The target was the citrate lyase acyl carrier protein of Treponema denticola: MQIKREAVCGTLQSNDCLVRIVPSEKLELDLKSSVLNEFGAQIKKTVQEVLDEFEVKNAKLFIEDKGALDCTIKARVETALRRANEK

The starting binder was a nanobody, numbered here sequentially along its chain: EVQLVESGGGVVQPGGSLRLSCAASGFTIDNYIMYWYRQAAGIERELIASISPTDITYYVDSVKGRFTISRDNSENTMYLQMNSLRAEDTGLYYCTAIRVDGDPSPGEQERYWGQGTLVTVSS

In silico complex, binder last:
């Protein structure tokens, strides 16, 4: 998947996350989470699984997690990737 | 009515500084991702900087270390401090905003644009 423009999905509400994507020459992740110490590695793994599934190699992602479930994180990342590829 | 108004553009010499403002009305910026774009003649608008509601910033490589994006929710205004300006920075500077929400509307992100403020860097 090619990242063509910036895109956003999600909210900063409890149990949600905000995902921002911008085009980049390499893959980078900036993760902030209210549960970073407890679940930061799992959140990174979940995000990387989605990036691997869509074969994303040229993006910078900013993720601000407010305690989202893994399924919520996956959904927000997928939606943001599709938005960034469509336009 | 939603409105974004850019100001602070002008003519400066290379190495000079300018501070751009983006004043919002009709909404509060505290729940928006705010962006600066610039457009040089004959080129598509390019994203140069953004700031999240929690002050997480992004800069394109060509402006890192020279430009600083900031926001003041009490003034409902976003700023761009531009230092060490170069001729390549000449262009029309626009601000835009995207609301932070979980709406799954396909392919569309509601976006507001200002009219732009002109920055000219000339020797």
């Amino acid at each position: 998947m090619q990242i063509k423009r910036e895109a956003v999905c999600g909210t900063l509400q409890s149990n949600d996350c905000l995902v921002r994507i911008v085009p980049s020459e390499k893959l980078e992740l900036d993760l902030k989470s209210s549960v970073l110490n407890e679940f930061g590695a799992q959140i990174k793994k979940t995000v990387q699984e989605v990036l691997d599934e869509f074969e994303v190699k040229n993006a910078k992602l900013f993720i601000e997690d407010k305690g989202a479930l893994d399924c919520t994180i996956k959904a927000r990342v997928e939606t943001a990737l599709r938005r960034a590829n469509e336009k | 009515e939603v409105q974004l108004v850019e100001s602070g553009g002008g003519v400066v010499q290379p190495g000079g500084s300018l501070r751009l403002s983006c004043a919002a009305s009709g909404f509060t910026i505290d729940n928006y991702i705010m962006y600066w774009y610039r457009q040089a003649a004959g080129i598509e608008r390019e994203l140069i900087a953004s700031i999240s509601p929690t002050d997480i910033t992004y800069y394109v490589d060509s402006v890192k270390g020279r430009f600083t994006i900031s926001r003041d929710n009490s003034e409902n205004t976003m700023y761009l401090q531009m230092n060490s300006l170069r001729a390549e920075d000449t262009g029309l500077y626009y601000c835009t905003a995207i609301r932070v929400d979980g709406d799954p509307s396909p392919g569309e992100q509601e976006r507001y644009w200002g009219q732009g403020t002109l920055v000219t860097v000339s020797s």

The site lay across the target's strands and neighbouring loops. The binder's CDR2 met target Arg20, Lys32, Phe62 and Glu64, while CDR1 packed against Glu6, Val8 and Arg20, and CDR3 reached Gly10, Leu18 and the helical Arg83. All structures and binding outcomes were computed rather than measured. Each candidate was built on, and compared with, the best design so far, termed the baseline.

The first candidate, S52D/I56N/S105D, left predicted affinity level. In the baseline, binder Ser52 hydrogen-bonded to target Glu64, Ile56 packed against target Lys32, Phe62 and Glu64, and Ser105 shared a backbone hydrogen bond with target Arg83. The candidate could not be placed reliably, so what replaced these contacts was unknown.

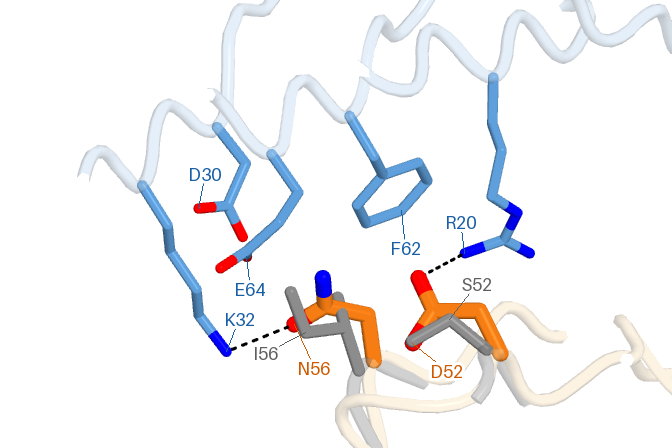
I56N and S52D, with old side chains in gray, new ones in orange, and target Arg20, Lys32, Phe62 and Glu64 in blue. In every panel, a dashed line is a polar contact in that particular model; the description keeps to bonds found in a majority of the models.

With E108D, the binder was predicted to rank below the baseline. Glu108 of CDR3 had only grazed target Lys87. Aspartate keeps the charge with less reach, but so faint a contact did not explain the loss, and the new arrangement was uncertain.

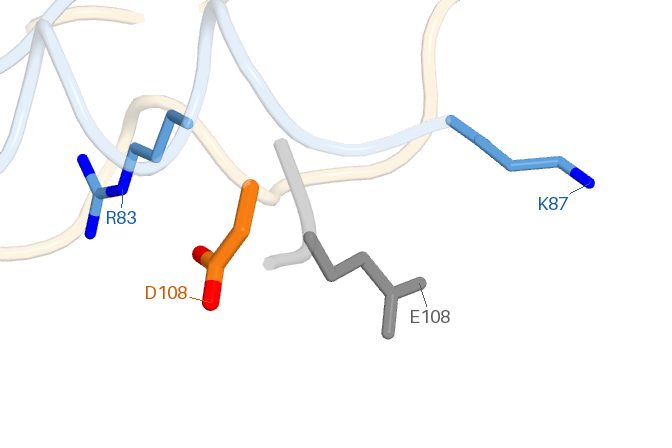
E108D beside target Arg83 and Lys87.

After Y58F, the prediction showed a probable loss in affinity. Binder Tyr58 had rested on target Val22 and Phe62. The change removed only its hydroxyl, and no dependable structure showed why that might matter.

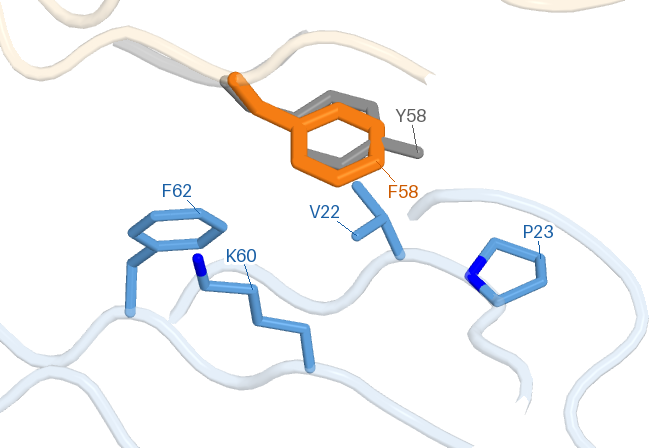
Y58F with target Val22, Pro23, Lys60 and Phe62.

When S52D/I56N/G102N/G107D was present, the modelled hold on the target stayed about the same. Binder Asp52 traded serine's hydrogen bond for a salt bridge to target Arg20, but sat near the like charge of Glu64. Asn56 hydrogen-bonded to target Lys32 and Glu64, while binder Thr54 lost its bond to Glu64. Replacing glycines that had scarcely met the target, Asn102 gained a backbone hydrogen bond with target Gln13 and Asp107 a salt bridge with Arg83. Gains and costs may have cancelled, and the baseline was kept.

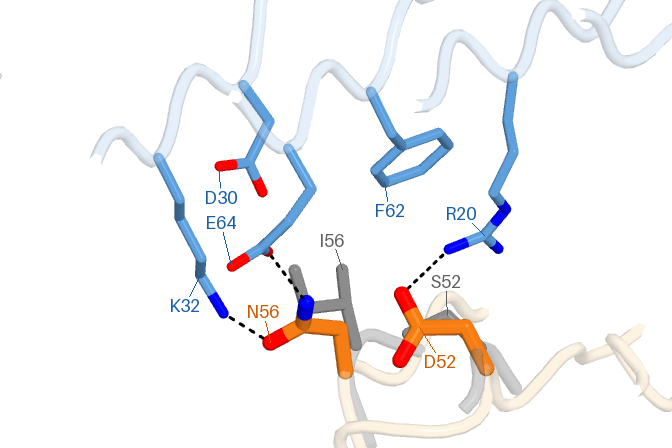
I56N and S52D among target Arg20, Asp30, Lys32, Phe62 and Glu64.

In the S52W/I56Y/V100Y/R111N variant, predicted binding was weaker than in the baseline. Bulky aromatics replaced smaller residues that had met target Glu64, Phe62 and Leu18, and binder Arg111 gave up the charge it had paired with target Glu6. Crowding or the lost salt bridge could have been responsible, although the new geometry was unreliable.

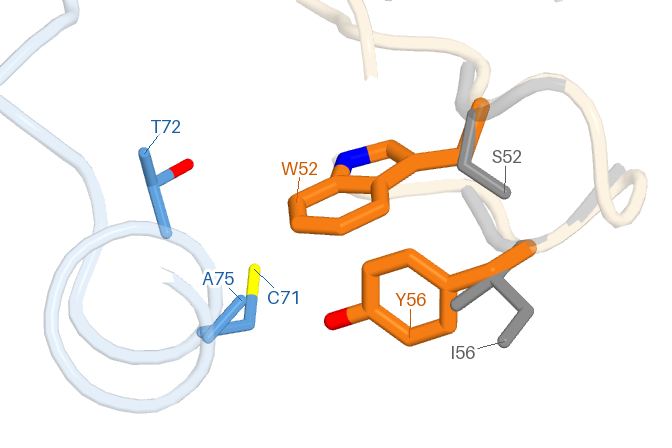
I56Y and S52W with target Cys71, Thr72 and Ala75, the old binder overlaid on the new pose.

As far as predicted binding went, I56N alone was detrimental. It put a polar amide where isoleucine had packed against target Lys32, Phe62 and Glu64, and yielded no trustworthy structure. Both earlier candidates containing it had held level, suggesting that its effect depended on the accompanying changes.

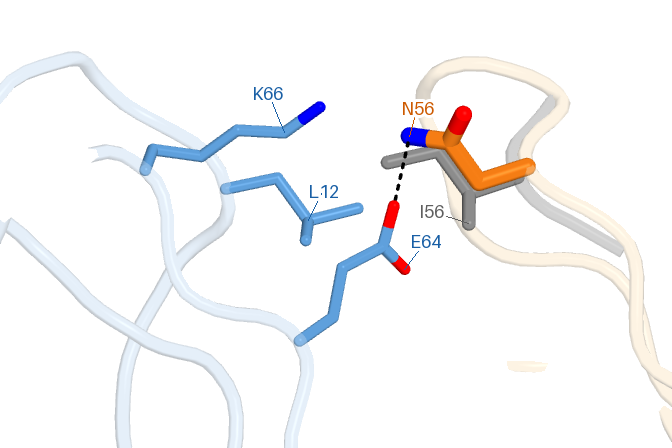
I56N with target Leu12, Glu64 and Lys66, the old binder overlaid on the new pose.

I29F/S52D/I56N registered no clear shift in computed affinity. Binder Ile29 had made no lasting contact with the target, and the new contacts were unresolved. Asp52 had again accompanied Asn56 without a loss, hinting at compensation, although the pair was not tested alone.

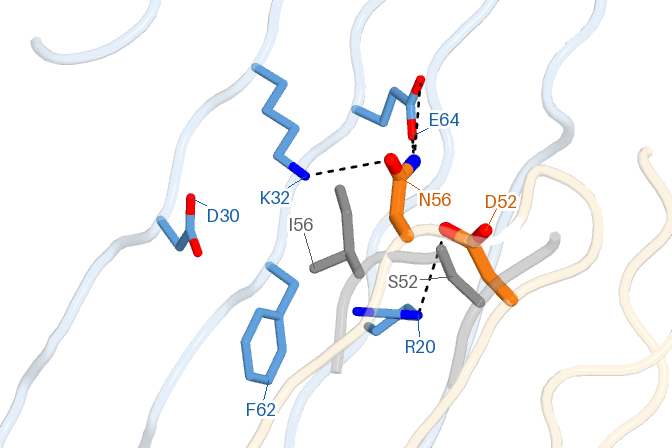
I56N and S52D near target Arg20, Lys32, Phe62 and Glu64.

With D101S, the design was expected to rank below the baseline as a binder. Asp101 of CDR3 had bonded to target Gly10 backbone to backbone, which serine could also do in principle. That contact did not account for the result, and the candidate's placement was doubtful.

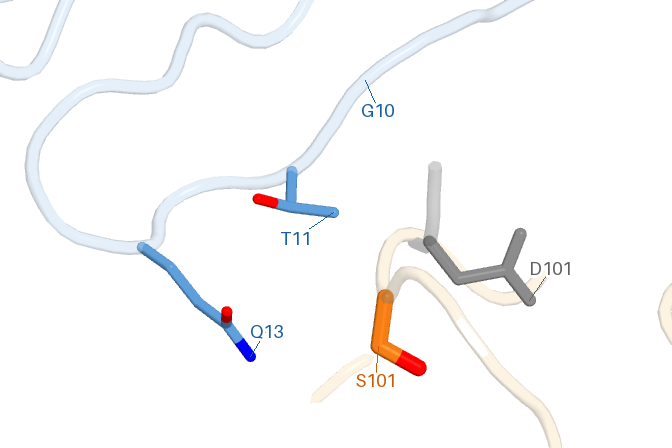
D101S beside target Gly10, Thr11 and Gln13.

After Y35R/S52D/T54N/I56N, the binder showed a gain in predicted affinity and became the new baseline. Arg35 formed a salt bridge with target Glu6, where tyrosine had merely packed, and Asp52 paired with target Arg20 in place of serine's bond to Glu64. Asn54 kept threonine's hydrogen bond to target Glu64 and added one to Lys32, while Asn56 retained the backbone bond with target Arg20 and the packing on Phe62. Elsewhere, binder Val100 gained a backbone bond with target Leu12, and binder Tyr37 lost its bond to Glu6. Better matching of the target's mixed charges was a plausible cause, but no single change could be credited.

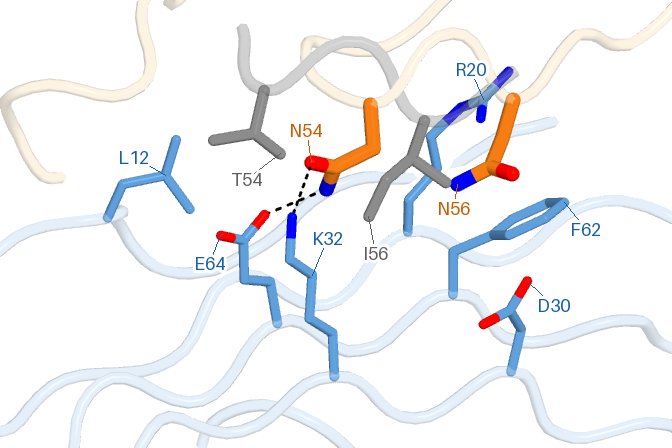
I56N and T54N with target Arg20, Lys32, Phe62 and Glu64.

Once I33E/D101E/D103Y was introduced, the modelled hold loosened greatly. Binder Ile33 had packed on target Val8, Asp101 had shared a backbone bond with target Gln13, and Asp103 had brushed target Thr11 and Arg76. Setting a charge against nonpolar valine may have been costly, but the changes were not separated and no reliable structure emerged.

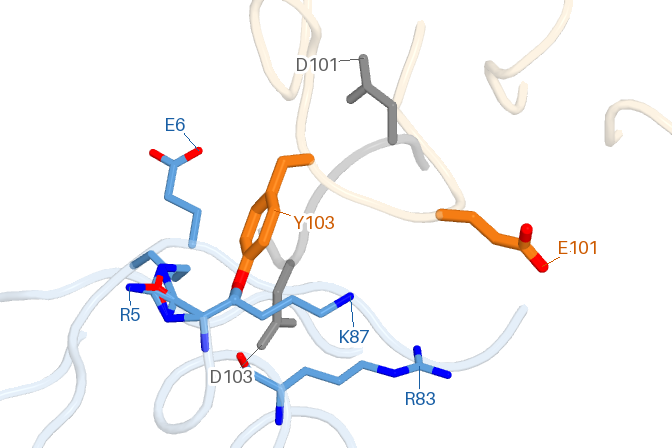
D103Y and D101E with target Arg5, Glu6, Arg83 and Lys87, the old binder overlaid on the new pose.

In the R35Y/D52S/N54T/Y58F variant, predicted binding was about as strong as in the baseline, which was retained. The three reversions removed the salt bridges to target Glu6 and Arg20 and the hydrogen bond to Lys32. The binder shifted, however: Phe58 packed against target Val22, Lys60 and Phe62, where tyrosine had met Val22 and Pro23, and binder Tyr37 regained its bond to Glu6. This candidate differed from the start only by I56N/Y58F, changes that had separately been unfavourable or probably so. The altered seating may have compensated, but the contacts did not fully explain it.

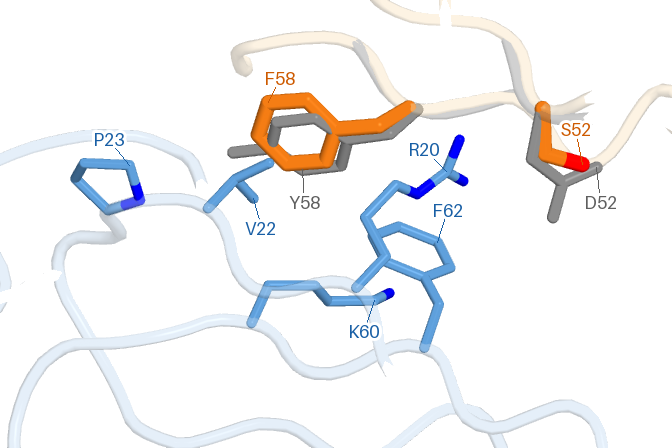
Y58F and D52S with target Arg20, Val22, Lys60 and Phe62, the old binder overlaid on the new pose.

For binding the target, R35Y/N54D/D55G/S105D was predicted to be highly detrimental. It removed the binder's charge pair with target Glu6 and placed an acid where Asn54 had bonded to target Glu64. Binder Asp55 and Ser105 had lacked stable contacts. Because Tyr35 had just been tolerated, repulsion from Glu64 or a loop loosened by glycine seemed likelier causes, though the structure was too uncertain to tell.

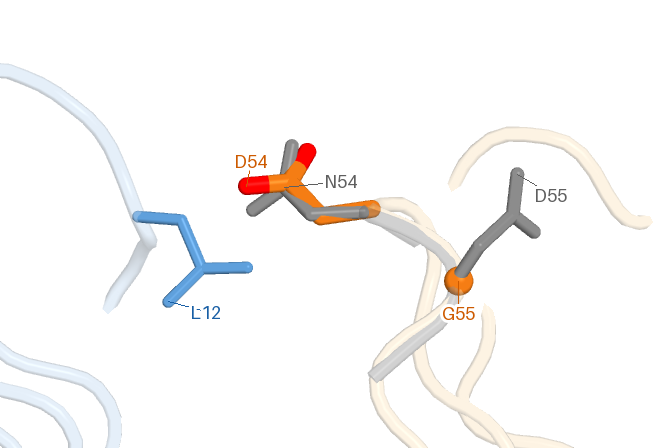
N54D and D55G with target Leu12, the old binder overlaid on the new pose.

G102N left computed affinity flat and was not adopted. Binder Gly102 had lightly touched target Gly10 and Thr11, and asparagine merely skimmed Gln13, consistent with a peripheral position.

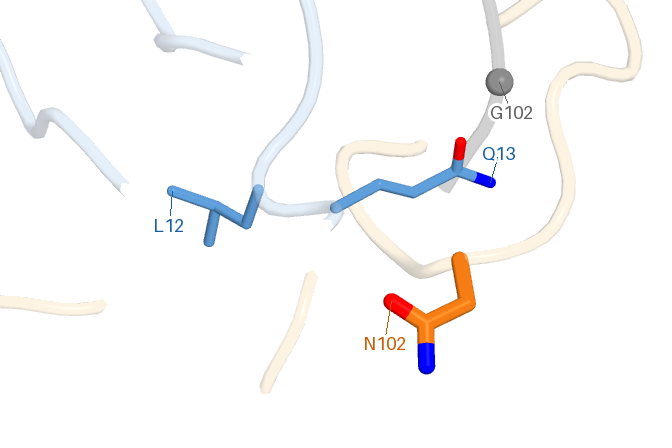
G102N with target Leu12 and Gln13, the old binder overlaid on the new pose.

With N31D, the binder was predicted to rank alongside the baseline. Asn31 had no regular partner, and aspartate only just reached target Leu12. Binder Asp103 and Gln109 gained contacts with target Arg83 and Val8, respectively, perhaps offset by Val100 losing its grip on target Leu12.

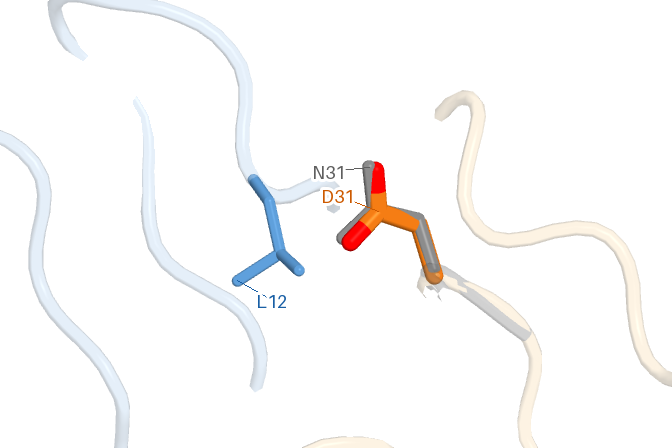
N31D beside target Leu12.

After I51M/N56L/D101Y/P106E, expected affinity remained at parity, and the baseline stood. Binder Leu56 preserved asparagine's backbone bond with target Arg20 and packing on Phe62. Tyr101 exchanged a backbone bond with target Gln13 for packing on Leu12 and Gln13, while binder Asn54 lost its bond to target Lys32. Binder positions 51 and 106 remained marginal contacts.

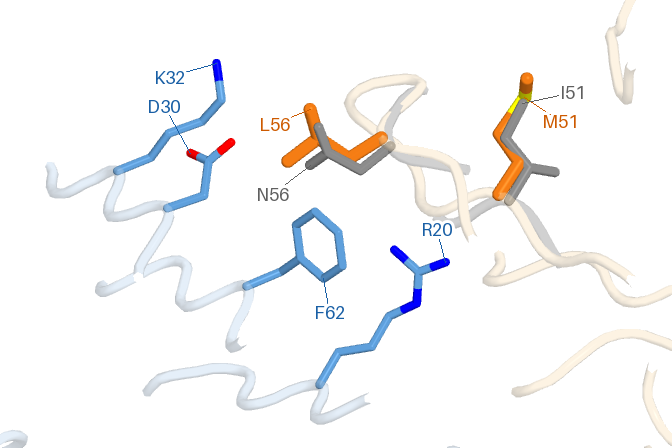
N56L and I51M with target Arg20, Asp30, Lys32 and Phe62.

With D101M/G102N/G107D present, the modelled hold tightened slightly, and all three changes were carried forward. Binder Met101 kept the backbone bond with target Gln13 and added packing on Leu12 and Gln13, a role suited to its flexible, nonpolar side chain. Positions 102 and 107 still made little or no contact, but binder Asp103 gained a hydrogen bond to the backbone of target Gly10 and a salt bridge with Arg83. The benefit may therefore have come from a better-seated CDR3 as a whole.

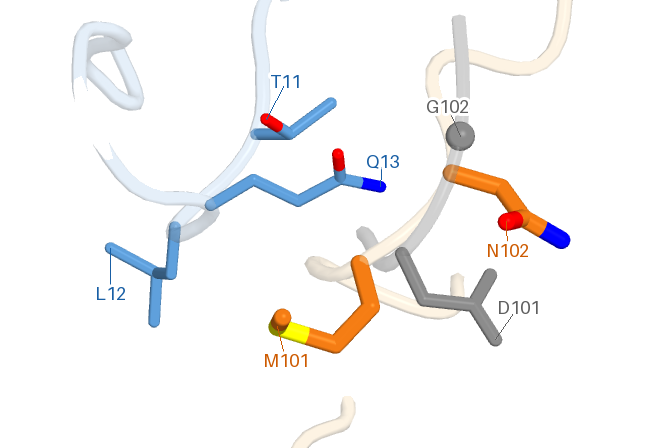
D101M and G102N beside target Thr11, Leu12 and Gln13.

In the I29F variant, predicted binding was stronger than in the baseline, which it replaced. Neither isoleucine nor phenylalanine consistently touched the target, so contacts did not explain the gain. The larger ring may have supported CDR1 from within, although no net benefit had appeared when it accompanied S52D/I56N in the starting design.

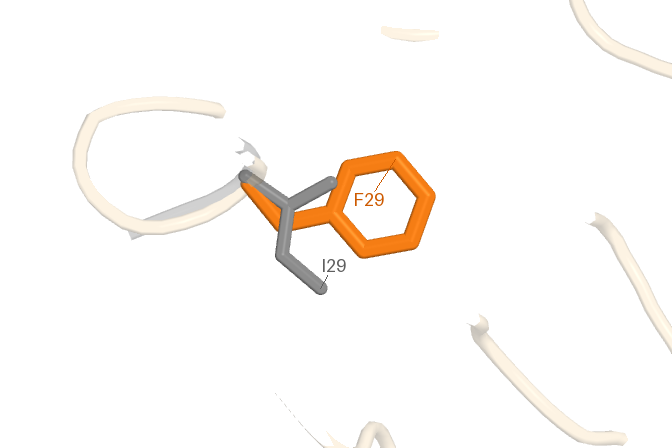
I29F, with no target residue close enough to be drawn.

As far as predicted binding went, D52W/D103H/Q109L was severely detrimental. Binder Asp52 had formed a salt bridge with target Arg20, and Asp103 with target Arg76 and Arg83, whereas Gln109 had hardly met the surface. Replacing both acids with bulkier rings plausibly disrupted these pairings, but no dependable structure confirmed it.

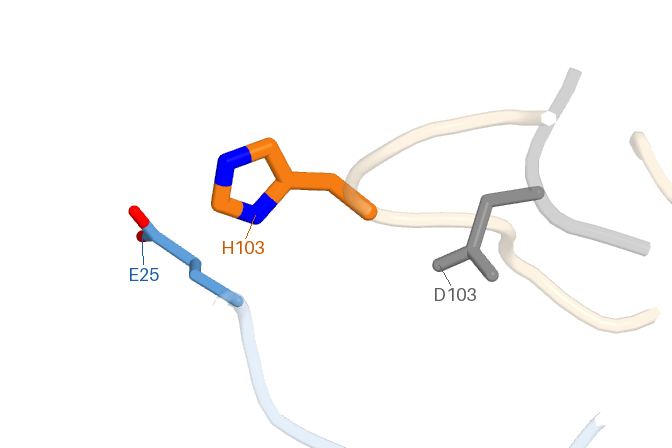
D103H with target Glu25, the old binder overlaid on the new pose.

The best design overall carried I29F/Y35R/S52D/T54N/I56N/D101M/G102N/G107D. It was predicted to bind far better than the start, with an interface modelled at moderate confidence. Its sequence was: EVQLVESGGGVVQPGGSLRLSCAASGFTFDNYIMRWYRQAAGIERELIASIDPNDNTYYVDSVKGRFTISRDNSENTMYLQMNSLRAEDTGLYYCTAIRVMNDPSPDEQERYWGQGTLVTVSS

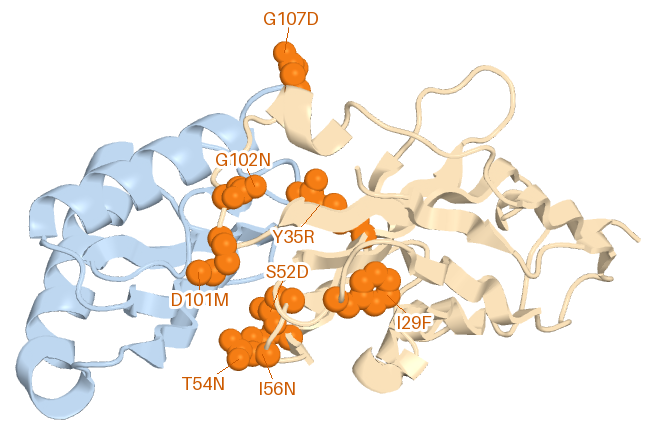
The whole final complex, with the target pale blue, the binder pale orange, and side chains that differ from the start as orange spheres.

Taken together, the predictions favoured a binder that complemented the target's charges: Arg35 against target Glu6, Asp52 against target Arg20, and Asp103 against target Arg76 and Arg83, with a neutral amide at binder position 54 spanning target Lys32 and Glu64. These features were not tested singly, and one shifted arrangement fared comparably without Arg35, Asp52 or Asn54. Nonpolar packing completed the interface, with binder Ile33 on target Val8, Tyr58 on target Val22 and Pro23, and Val100 and Met101 around target Leu12. In the improved CDR2, position 56 accepted asparagine or leucine, and phenylalanine at position 29 helped in the final background without steady contact. The predictions disfavoured shortening binder Glu108 or placing serine at 101 in the starting design, as well as combinations that put tryptophan at 52, introduced an acid at 33 or 54, or replaced Asp103 with an aromatic ring.